The binder covered a surface made of the target's N-terminal tail, the strand and loop that follow it, and one face of a nearby helix. The target was a DNA/RNA-binding protein Alba-like domain-containing protein from the TACK group, and the binder was a nanobody. Every structure and effect on binding described here came from computation, not from experiment.

Target sequence: MFDAKMIEKTIDYTVEKFLITNEPVMELAMNVLEVLNKIGKITIKGKDESCPATVSVANIITQNVLNGTTKTDKISLSSEISDDGRMISTIEIIITKISN

Starting nanobody: EVQLVESGGGVVQPGGSLRLSCAASGFTFRKYSMSWVRQAPGKGPEWVSSIIWYSGKTLYADSVKGRFTISRDNSKNTLYLQMNSLRPEDTALYYCARDIYDFERHKLIILGDHSSQGTLVTVSS

The two are predicted to dock like this:
Amino acid sequence: MFDAKMIEKTIDYTVEKFLITNEPVMELAMNVLEVLNKIGKITIKGKDESCPATVSVANIITQNVLNGTTKTDKISLSSEISDDGRMISTIEIIITKISN
Amino acid sequence: EVQLVESGGGVVQPGGSLRLSCAASGFTFRKYSMSWVRQAPGKGPEWVSSIIWYSGKTLYADSVKGRFTISRDNSKNTLYLQMNSLRPEDTALYYCARDIYDFERHKLIILGDHSSQGTLVTVSS
Repeated sequence: MFDAKMIEKTIDYTVEKFLITNEPVMELAMNVLEVLNKIGKITIKGKDESCPATVSVANIITQNVLNGTTKTDKISLSSEISDDGRMISTIEIIITKISN
Repeated sequence: EVQLVESGGGVVQPGGSLRLSCAASGFTFRKYSMSWVRQAPGKGPEWVSSIIWYSGKTLYADSVKGRFTISRDNSKNTLYLQMNSLRPEDTALYYCARDIYDFERHKLIILGDHSSQGTLVTVSS
């Protein structure tokens, strides 16, 4: 057992992207919304087979809020080389809480 | 009733490898960043590595960078530490911990809120 007060690390969570995995889309959406509510803006990122789920998560968040309290700021399509040397598609979607 | 149970420690020669596991229960594992901390005999606790719950970003102490790899399997509520190229100075009792993030101070706070015994790693010839 160690004293947690002795160990803290400085890290800026606001620059990190939410990685969309093969988990259920509604569960992912709820987790993304939790982070979005705390920092006001989030980038969700999907790779390869997770690209469609990334779109679904963005739609659930922006369409499950009456009166449009969130919006999609930007959609970026790109590619990268995976660990096995294949080129895979990626999508990044920036979601922002609408400010008053 | 947070429980974190470490395993996989043992005695290895320098240059050897070990894989530590941490079985988690009593909290929603998926929603927490997780860390490995080690404590060598007669020394204070030393942060080793962390993995961020929503991004998957990994962070390492300079002393282990390039040799250790942290990972997790959310479907098994399990955290891992792959330790390669082990050195005598890696000898320590290894603990896993869950983390919380302070958004105002930009601090990852490593919690010691369980009573595990850790898993002992001894690197000697």

Residues are numbered sequentially along each chain, not by an antibody scheme. Each step mutated the best nanobody so far, called the parent, and was compared with it.

## Step 1: S33M and F103Y

Binder S33 hydrogen-bonded to target Y13, while binder F103 lay against target Y13, K38 and I39. The double mutant was predicted to bind worse and could not be placed reliably. Losing the serine's hydrogen bond or adding a hydroxyl at a largely nonpolar contact could have been responsible.

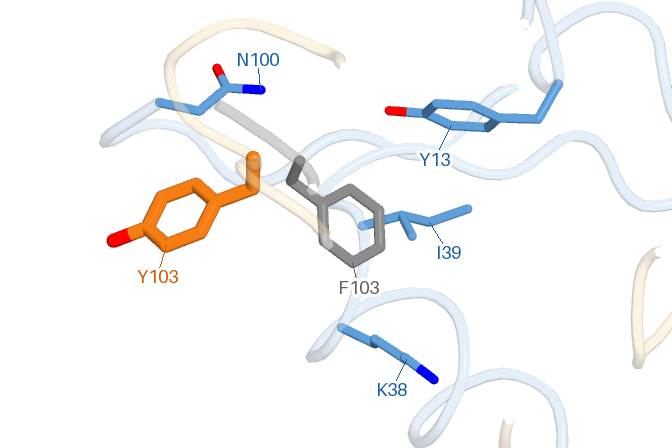
F103Y is shown near target Y13, K38 and I39, with the old side chain gray, the new one orange and target residues blue. The close-ups each come from a single predicted structure, whose polar contacts are dashed; only those that persist from model to model count as bonds in the text.

## Step 2: S55G

Binder S55, in CDR2, only grazed target E16, K17 and L19. Predicted affinity fell with glycine, and no dependable pose emerged. Such faint contacts did not explain the loss, though the serine may have helped shape the loop.

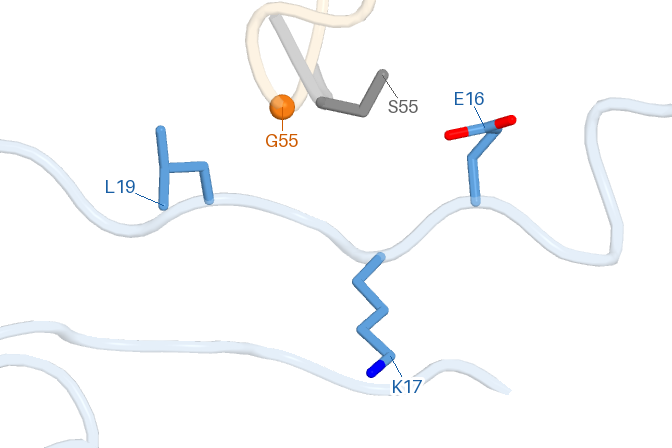
S55G is laid onto the parent's pose beside target E16, K17 and L19.

## Step 3: R30K and S55G

The same glycine was paired with a mutation of binder R30, which formed a salt bridge with target E23. The modelled interaction got much weaker, and the binding geometry was uncertain. Since the drop exceeded that of S55G alone, lysine probably replaced arginine poorly, keeping the charge but offering less reach and fewer hydrogen bonds.

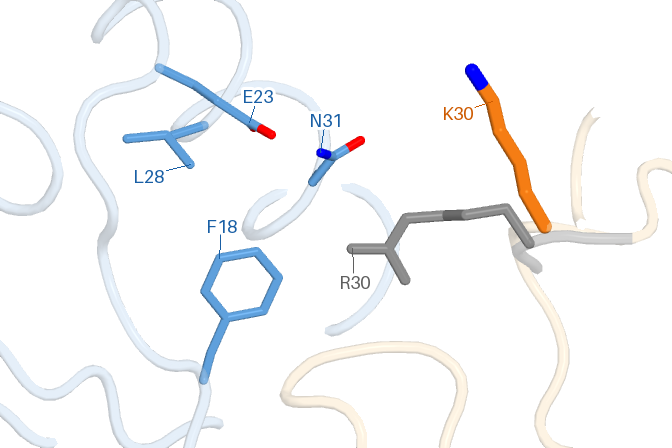
R30K is shown with target F18, E23, L28 and N31.

## Step 4: G112V

Binder G112, late in CDR3, made marginal contact with target F2 and A4. Valine was predicted to be harmful. There was no trustworthy pose to inspect, but a branched side chain may have restricted a backbone that needed glycine's freedom.

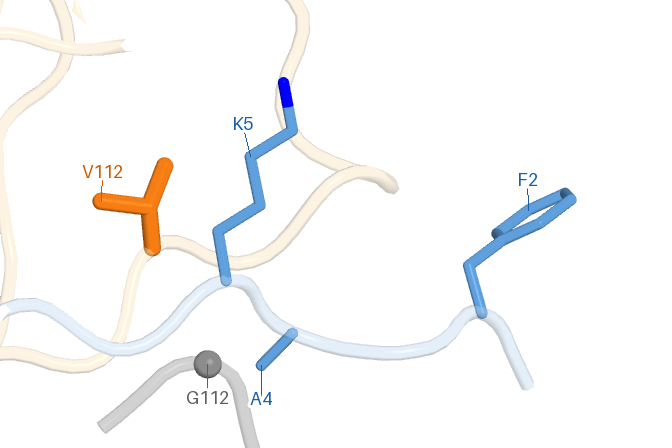
G112V appears beside target F2, A4 and K5.

## Step 5: L111F

The neighbouring binder residue, L111, also just brushed target F2 and A4. The phenylalanine variant was inferior by the score, and its placement was unresolved. A larger hydrophobic group may have found no useful room by the target's tail.

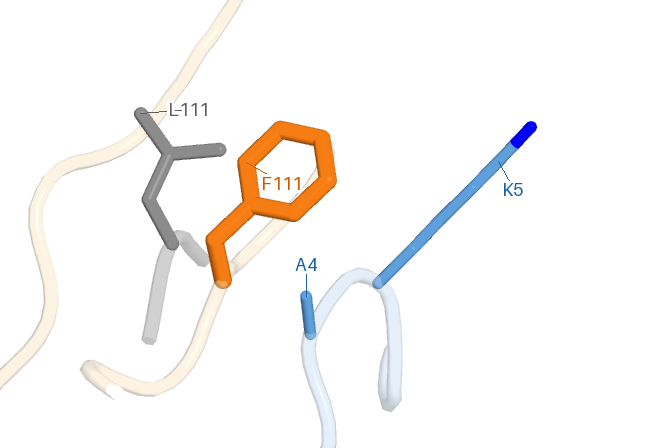
L111F appears beside target A4 and K5.

## Step 6: Y54R and L108D

Binder Y54 nestled among target Y13, E16, K17, F18 and V35, and hydrogen-bonded to the backbones of Y13 and L19. Binder L108 paired its backbone with target K9 and touched Y13. Predicted affinity fell sharply when both were replaced, leaving no credible pose. Putting charges into two hydrophobic contacts was probably costly, though their shares could not be separated.

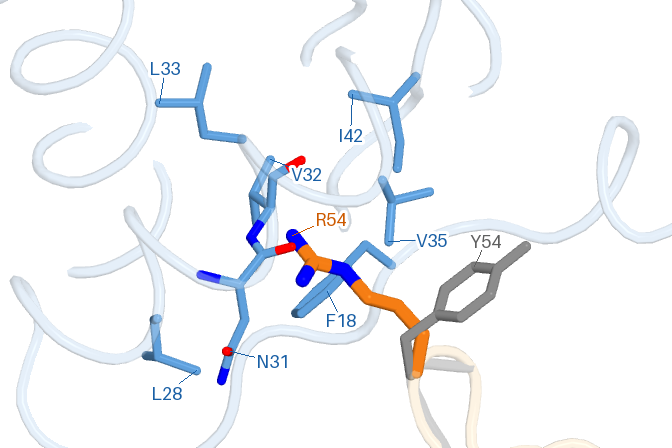
Y54R is laid onto the parent's pose near target F18, L28, N31 and V35.

## Step 7: Y54W

Binder Y54 was mutated alone, in its niche among target Y13, E16, K17, F18 and V35. With tryptophan, the nanobody was predicted to bind worse. Its contacts could not be established, but the double ring may have been too bulky. The starting design remained the parent.

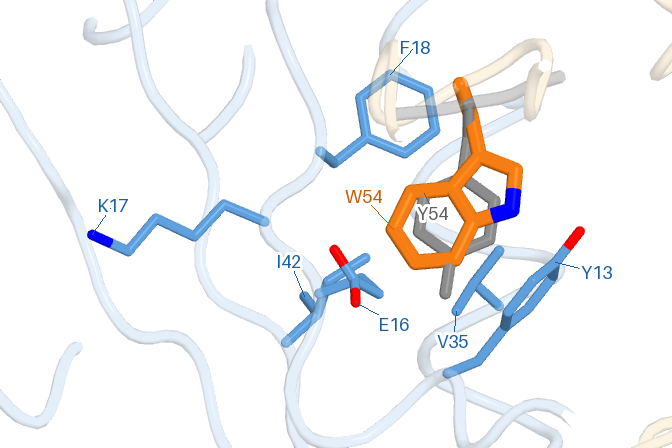
Y54W is shown among target Y13, E16, K17, F18, V35 and I42.

## Step 8: K57R and L111S

Binder K57 rested against target E16 in a salt bridge, and binder L111 skimmed target F2 and A4. The double mutant was predicted to bind far better and became the parent.

R57 kept the salt bridge, while S111 lightly touched target F2 and M6. Elsewhere, binder W47 reached target I7, binder W53 hydrogen-bonded to target Y13, and binder Y54 met target I42. These scattered gains suggested that the interface had settled differently, but this step could not assign credit to either mutation.

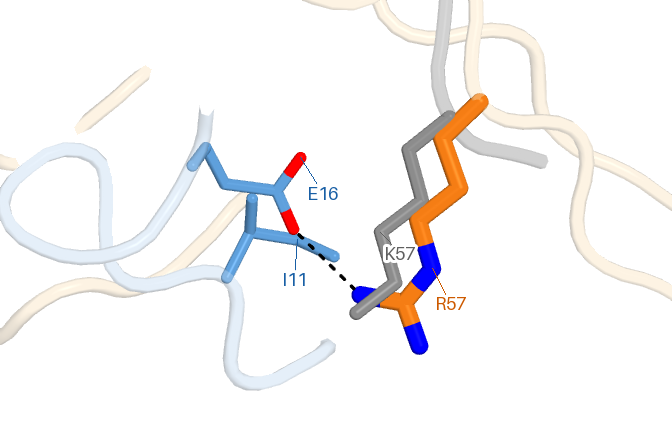
K57R is shown with target I11 and E16.

## Step 9: Y101D

Binder Y101, in CDR3, leaned on target I11 and Y13 and hydrogen-bonded to their backbones. Predicted affinity rose with aspartate, and the mutation was carried forward.

D101 touched target Y13 and hydrogen-bonded to it. Binder R57, F103 and H106 gained contacts with target E16, V35 and the I11 backbone, respectively. Binder I52 lost target I11, and the contacts just gained by binder W53 and Y54 disappeared. A short hydrogen-bond acceptor may have suited target Y13 better than a second large ring.

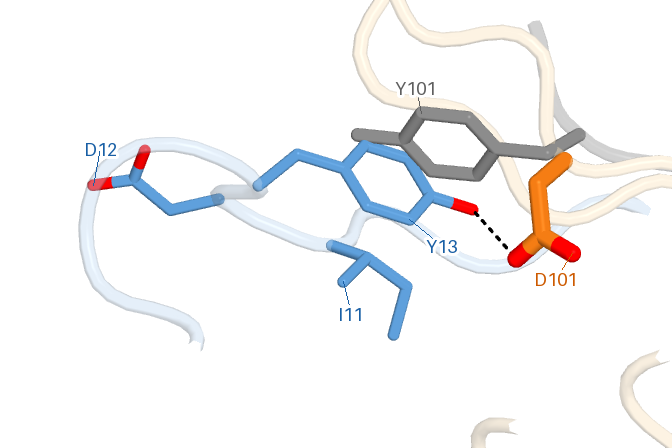
Y101D is shown with target I11, D12 and Y13.

## Step 10: Y54F and H106Q

Binder Y54 still sat among target Y13, E16, K17, F18 and V35, but no longer hydrogen-bonded to the Y13 backbone. Binder H106 bonded to the backbones of target I11 and Y13. The modelled interaction got stronger, and both mutations entered the parent.

F54 kept the ring's contacts except target K17, along with the backbone bond to L19. Q106 still bonded to both backbones and added contact with target D12. Shedding an apparently unused hydroxyl could have helped, as could the glutamine's fit, but neither was tested alone.

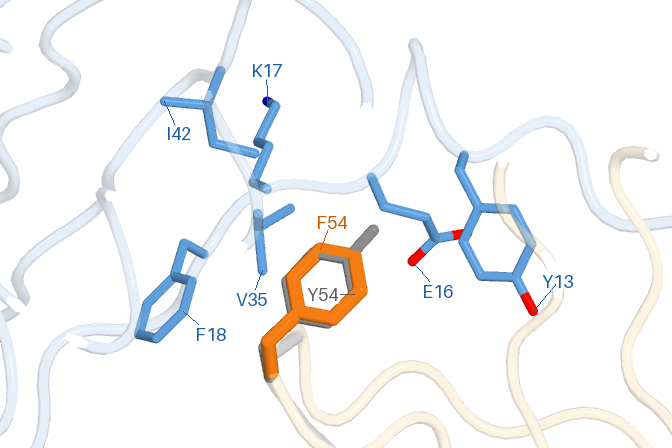
Y54F is shown among target Y13, E16, K17, F18, V35 and I42.

## Step 11: R57K

Binder R57, lying against target E16 in a salt bridge, was returned to lysine. Predicted affinity was essentially unchanged, and the parent kept arginine. Lysine made the same contacts, and binder F54 regained target K17. Either positive residue seemed sufficient, which pointed to L111S as the likelier source of the gain in step 8, although the background had since changed.

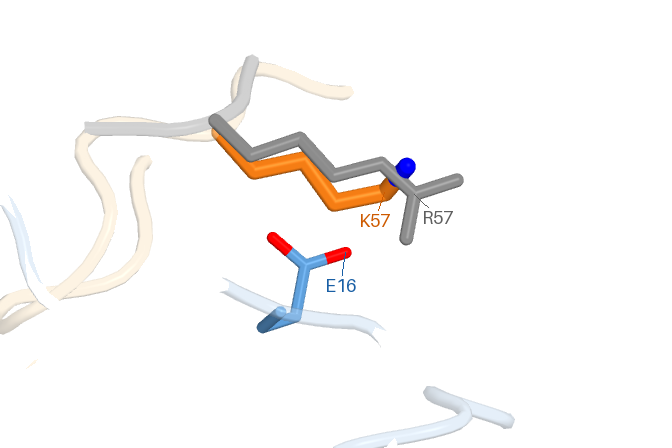
R57K appears opposite target E16.

## Step 12: S55A

In this parent, binder S55 touched target E16 and hydrogen-bonded to it. Alanine was predicted to be harmful and was not kept. It only grazed target E16, K17 and L19, so the missing hydroxyl was the likely cause, consistent with the earlier result for glycine.

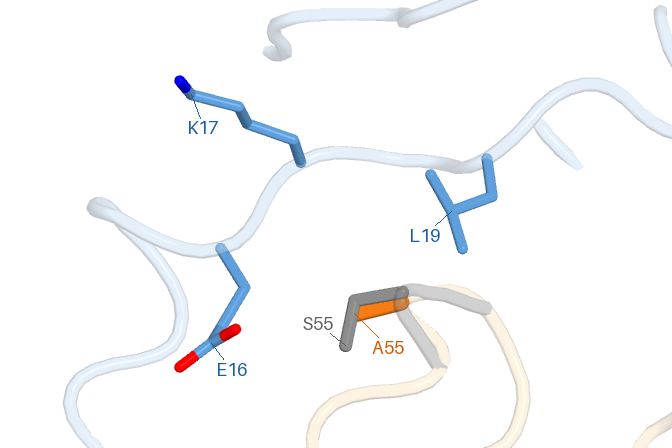
S55A is shown with target E16, K17 and L19.

## Step 13: I109R

Binder I109 rested on target M6. Arginine was predicted to be harmless but offered no advantage, so isoleucine stayed. R109 lay against target E8 without forming a salt bridge, and binder F54 again picked up target K17. The position seemed tolerant, perhaps because it was partly exposed to solvent.

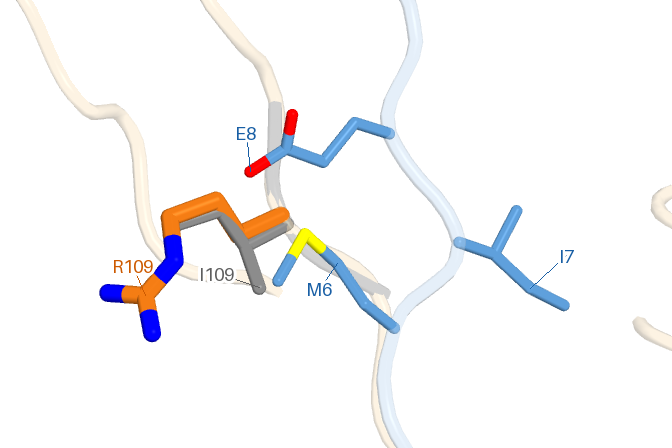
I109R appears alongside target M6, I7 and E8.

## Step 14: F54L and G112I

Binder F54 contacted target Y13, E16, F18 and V35, whereas binder G112 hardly reached target F2 and A4. This variant was far inferior by the score and was dropped.

L54 held target F18, V35 and the L19 backbone but lost Y13 and E16, while I112 gained a backbone bond to target K5. Binder K31 lost its salt bridge to target E34, and binder R57 and L59 lost packing with target E16 and I11. Leucine probably filled the site less well than a flat ring, although G112I may also have hurt, as valine did there.

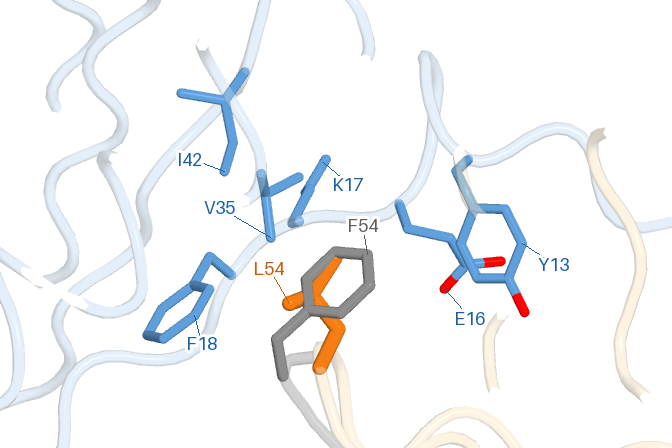
F54L is shown among target Y13, E16, K17, F18, V35 and I42.

## Step 15: F54K

Lysine alone replaced binder F54 and its ring contacts with target Y13, E16, F18 and V35. The modelled interaction got much weaker, so the parent stood.

K54 kept target F18 and the L19 backbone bond, and formed a salt bridge with target E23. Binder K31, L59 and F103 lost their contacts with target E34, I11 and I39, respectively. The new charge pair apparently could not compensate for vacating the aromatic site.

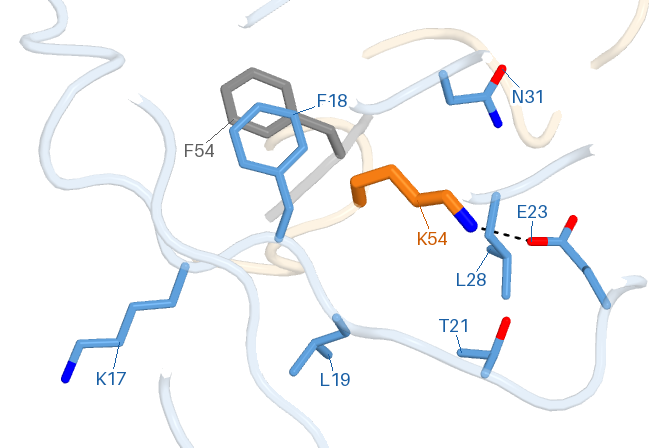
F54K is shown near target F18, L19, E23 and N31.

## Step 16: K31R and S55A

Binder K31 formed a salt bridge with target E34, and binder S55 hydrogen-bonded to target E16. Together, the mutations were predicted to be harmful, and neither was kept. R31 preserved the bridge and added packing and a hydrogen bond with target N31, while A55 lost the bond to E16. Because S55A had been unfavourable alone, it could account for the decline, leaving the effect of K31R unclear.

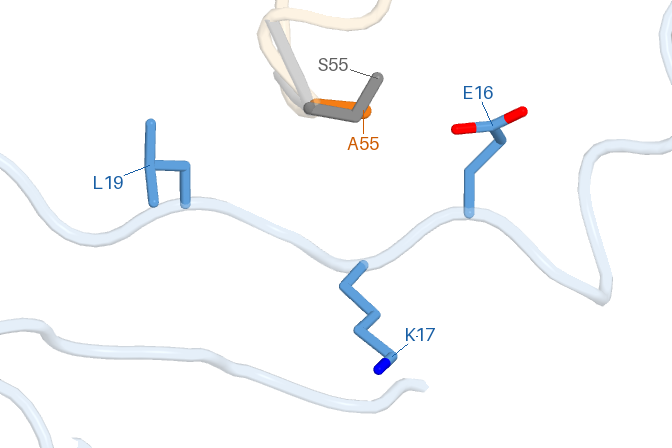
S55A appears beside target E16, K17 and L19.

## The best design

The best design came from step 10 and carried Y54F, K57R, Y101D, H106Q and L111S. It was predicted to bind far better than the start, with a confidently modelled interface.

Final nanobody: EVQLVESGGGVVQPGGSLRLSCAASGFTFRKYSMSWVRQAPGKGPEWVSSIIWFSGRTLYADSVKGRFTISRDNSKNTLYLQMNSLRPEDTALYYCARDIDDFERQKLIISGDHSSQGTLVTVSS

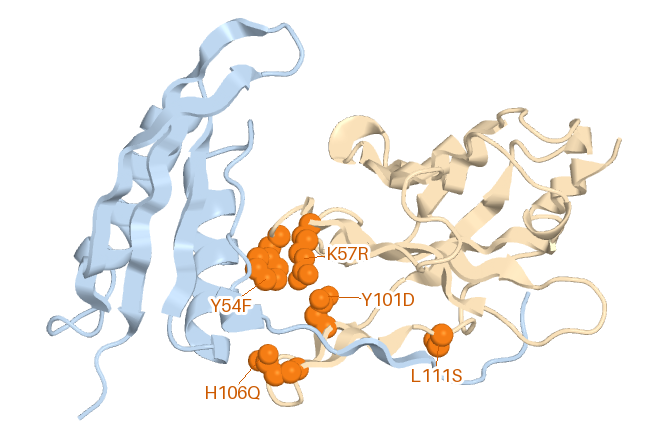
The whole final complex is shown with the target pale blue, the binder pale orange and the side chains that differ from the start as orange spheres.

## What this target wanted

The predictions favoured a single aromatic ring at binder position 54, against target Y13, F18 and V35, with binder W53 and F103 covering the adjoining helix. They also favoured small polar partners: aspartate at binder 101 for target Y13, and serine at 55 for target E16. Positive side chains at binder 30, 31 and 57 met target E23, E34 and E16. Arginine appeared preferable at 30, while lysine served equally at 57.

In the final model, binder Q106, L108 and I110 paired their backbones with target I11, K9 and I7, and framework residues V37, P45, W47 and Y95 covered the target's N-terminal stretch. Glutamine at binder 106 and serine at 111 were favoured, though each only as part of a pair.

The predictions argued against a positive charge or a larger ring at binder 54, and probably against leucine there. They also disfavoured removing the hydroxyl at 55, adding bulk at 111, and replacing G112 with a branched residue.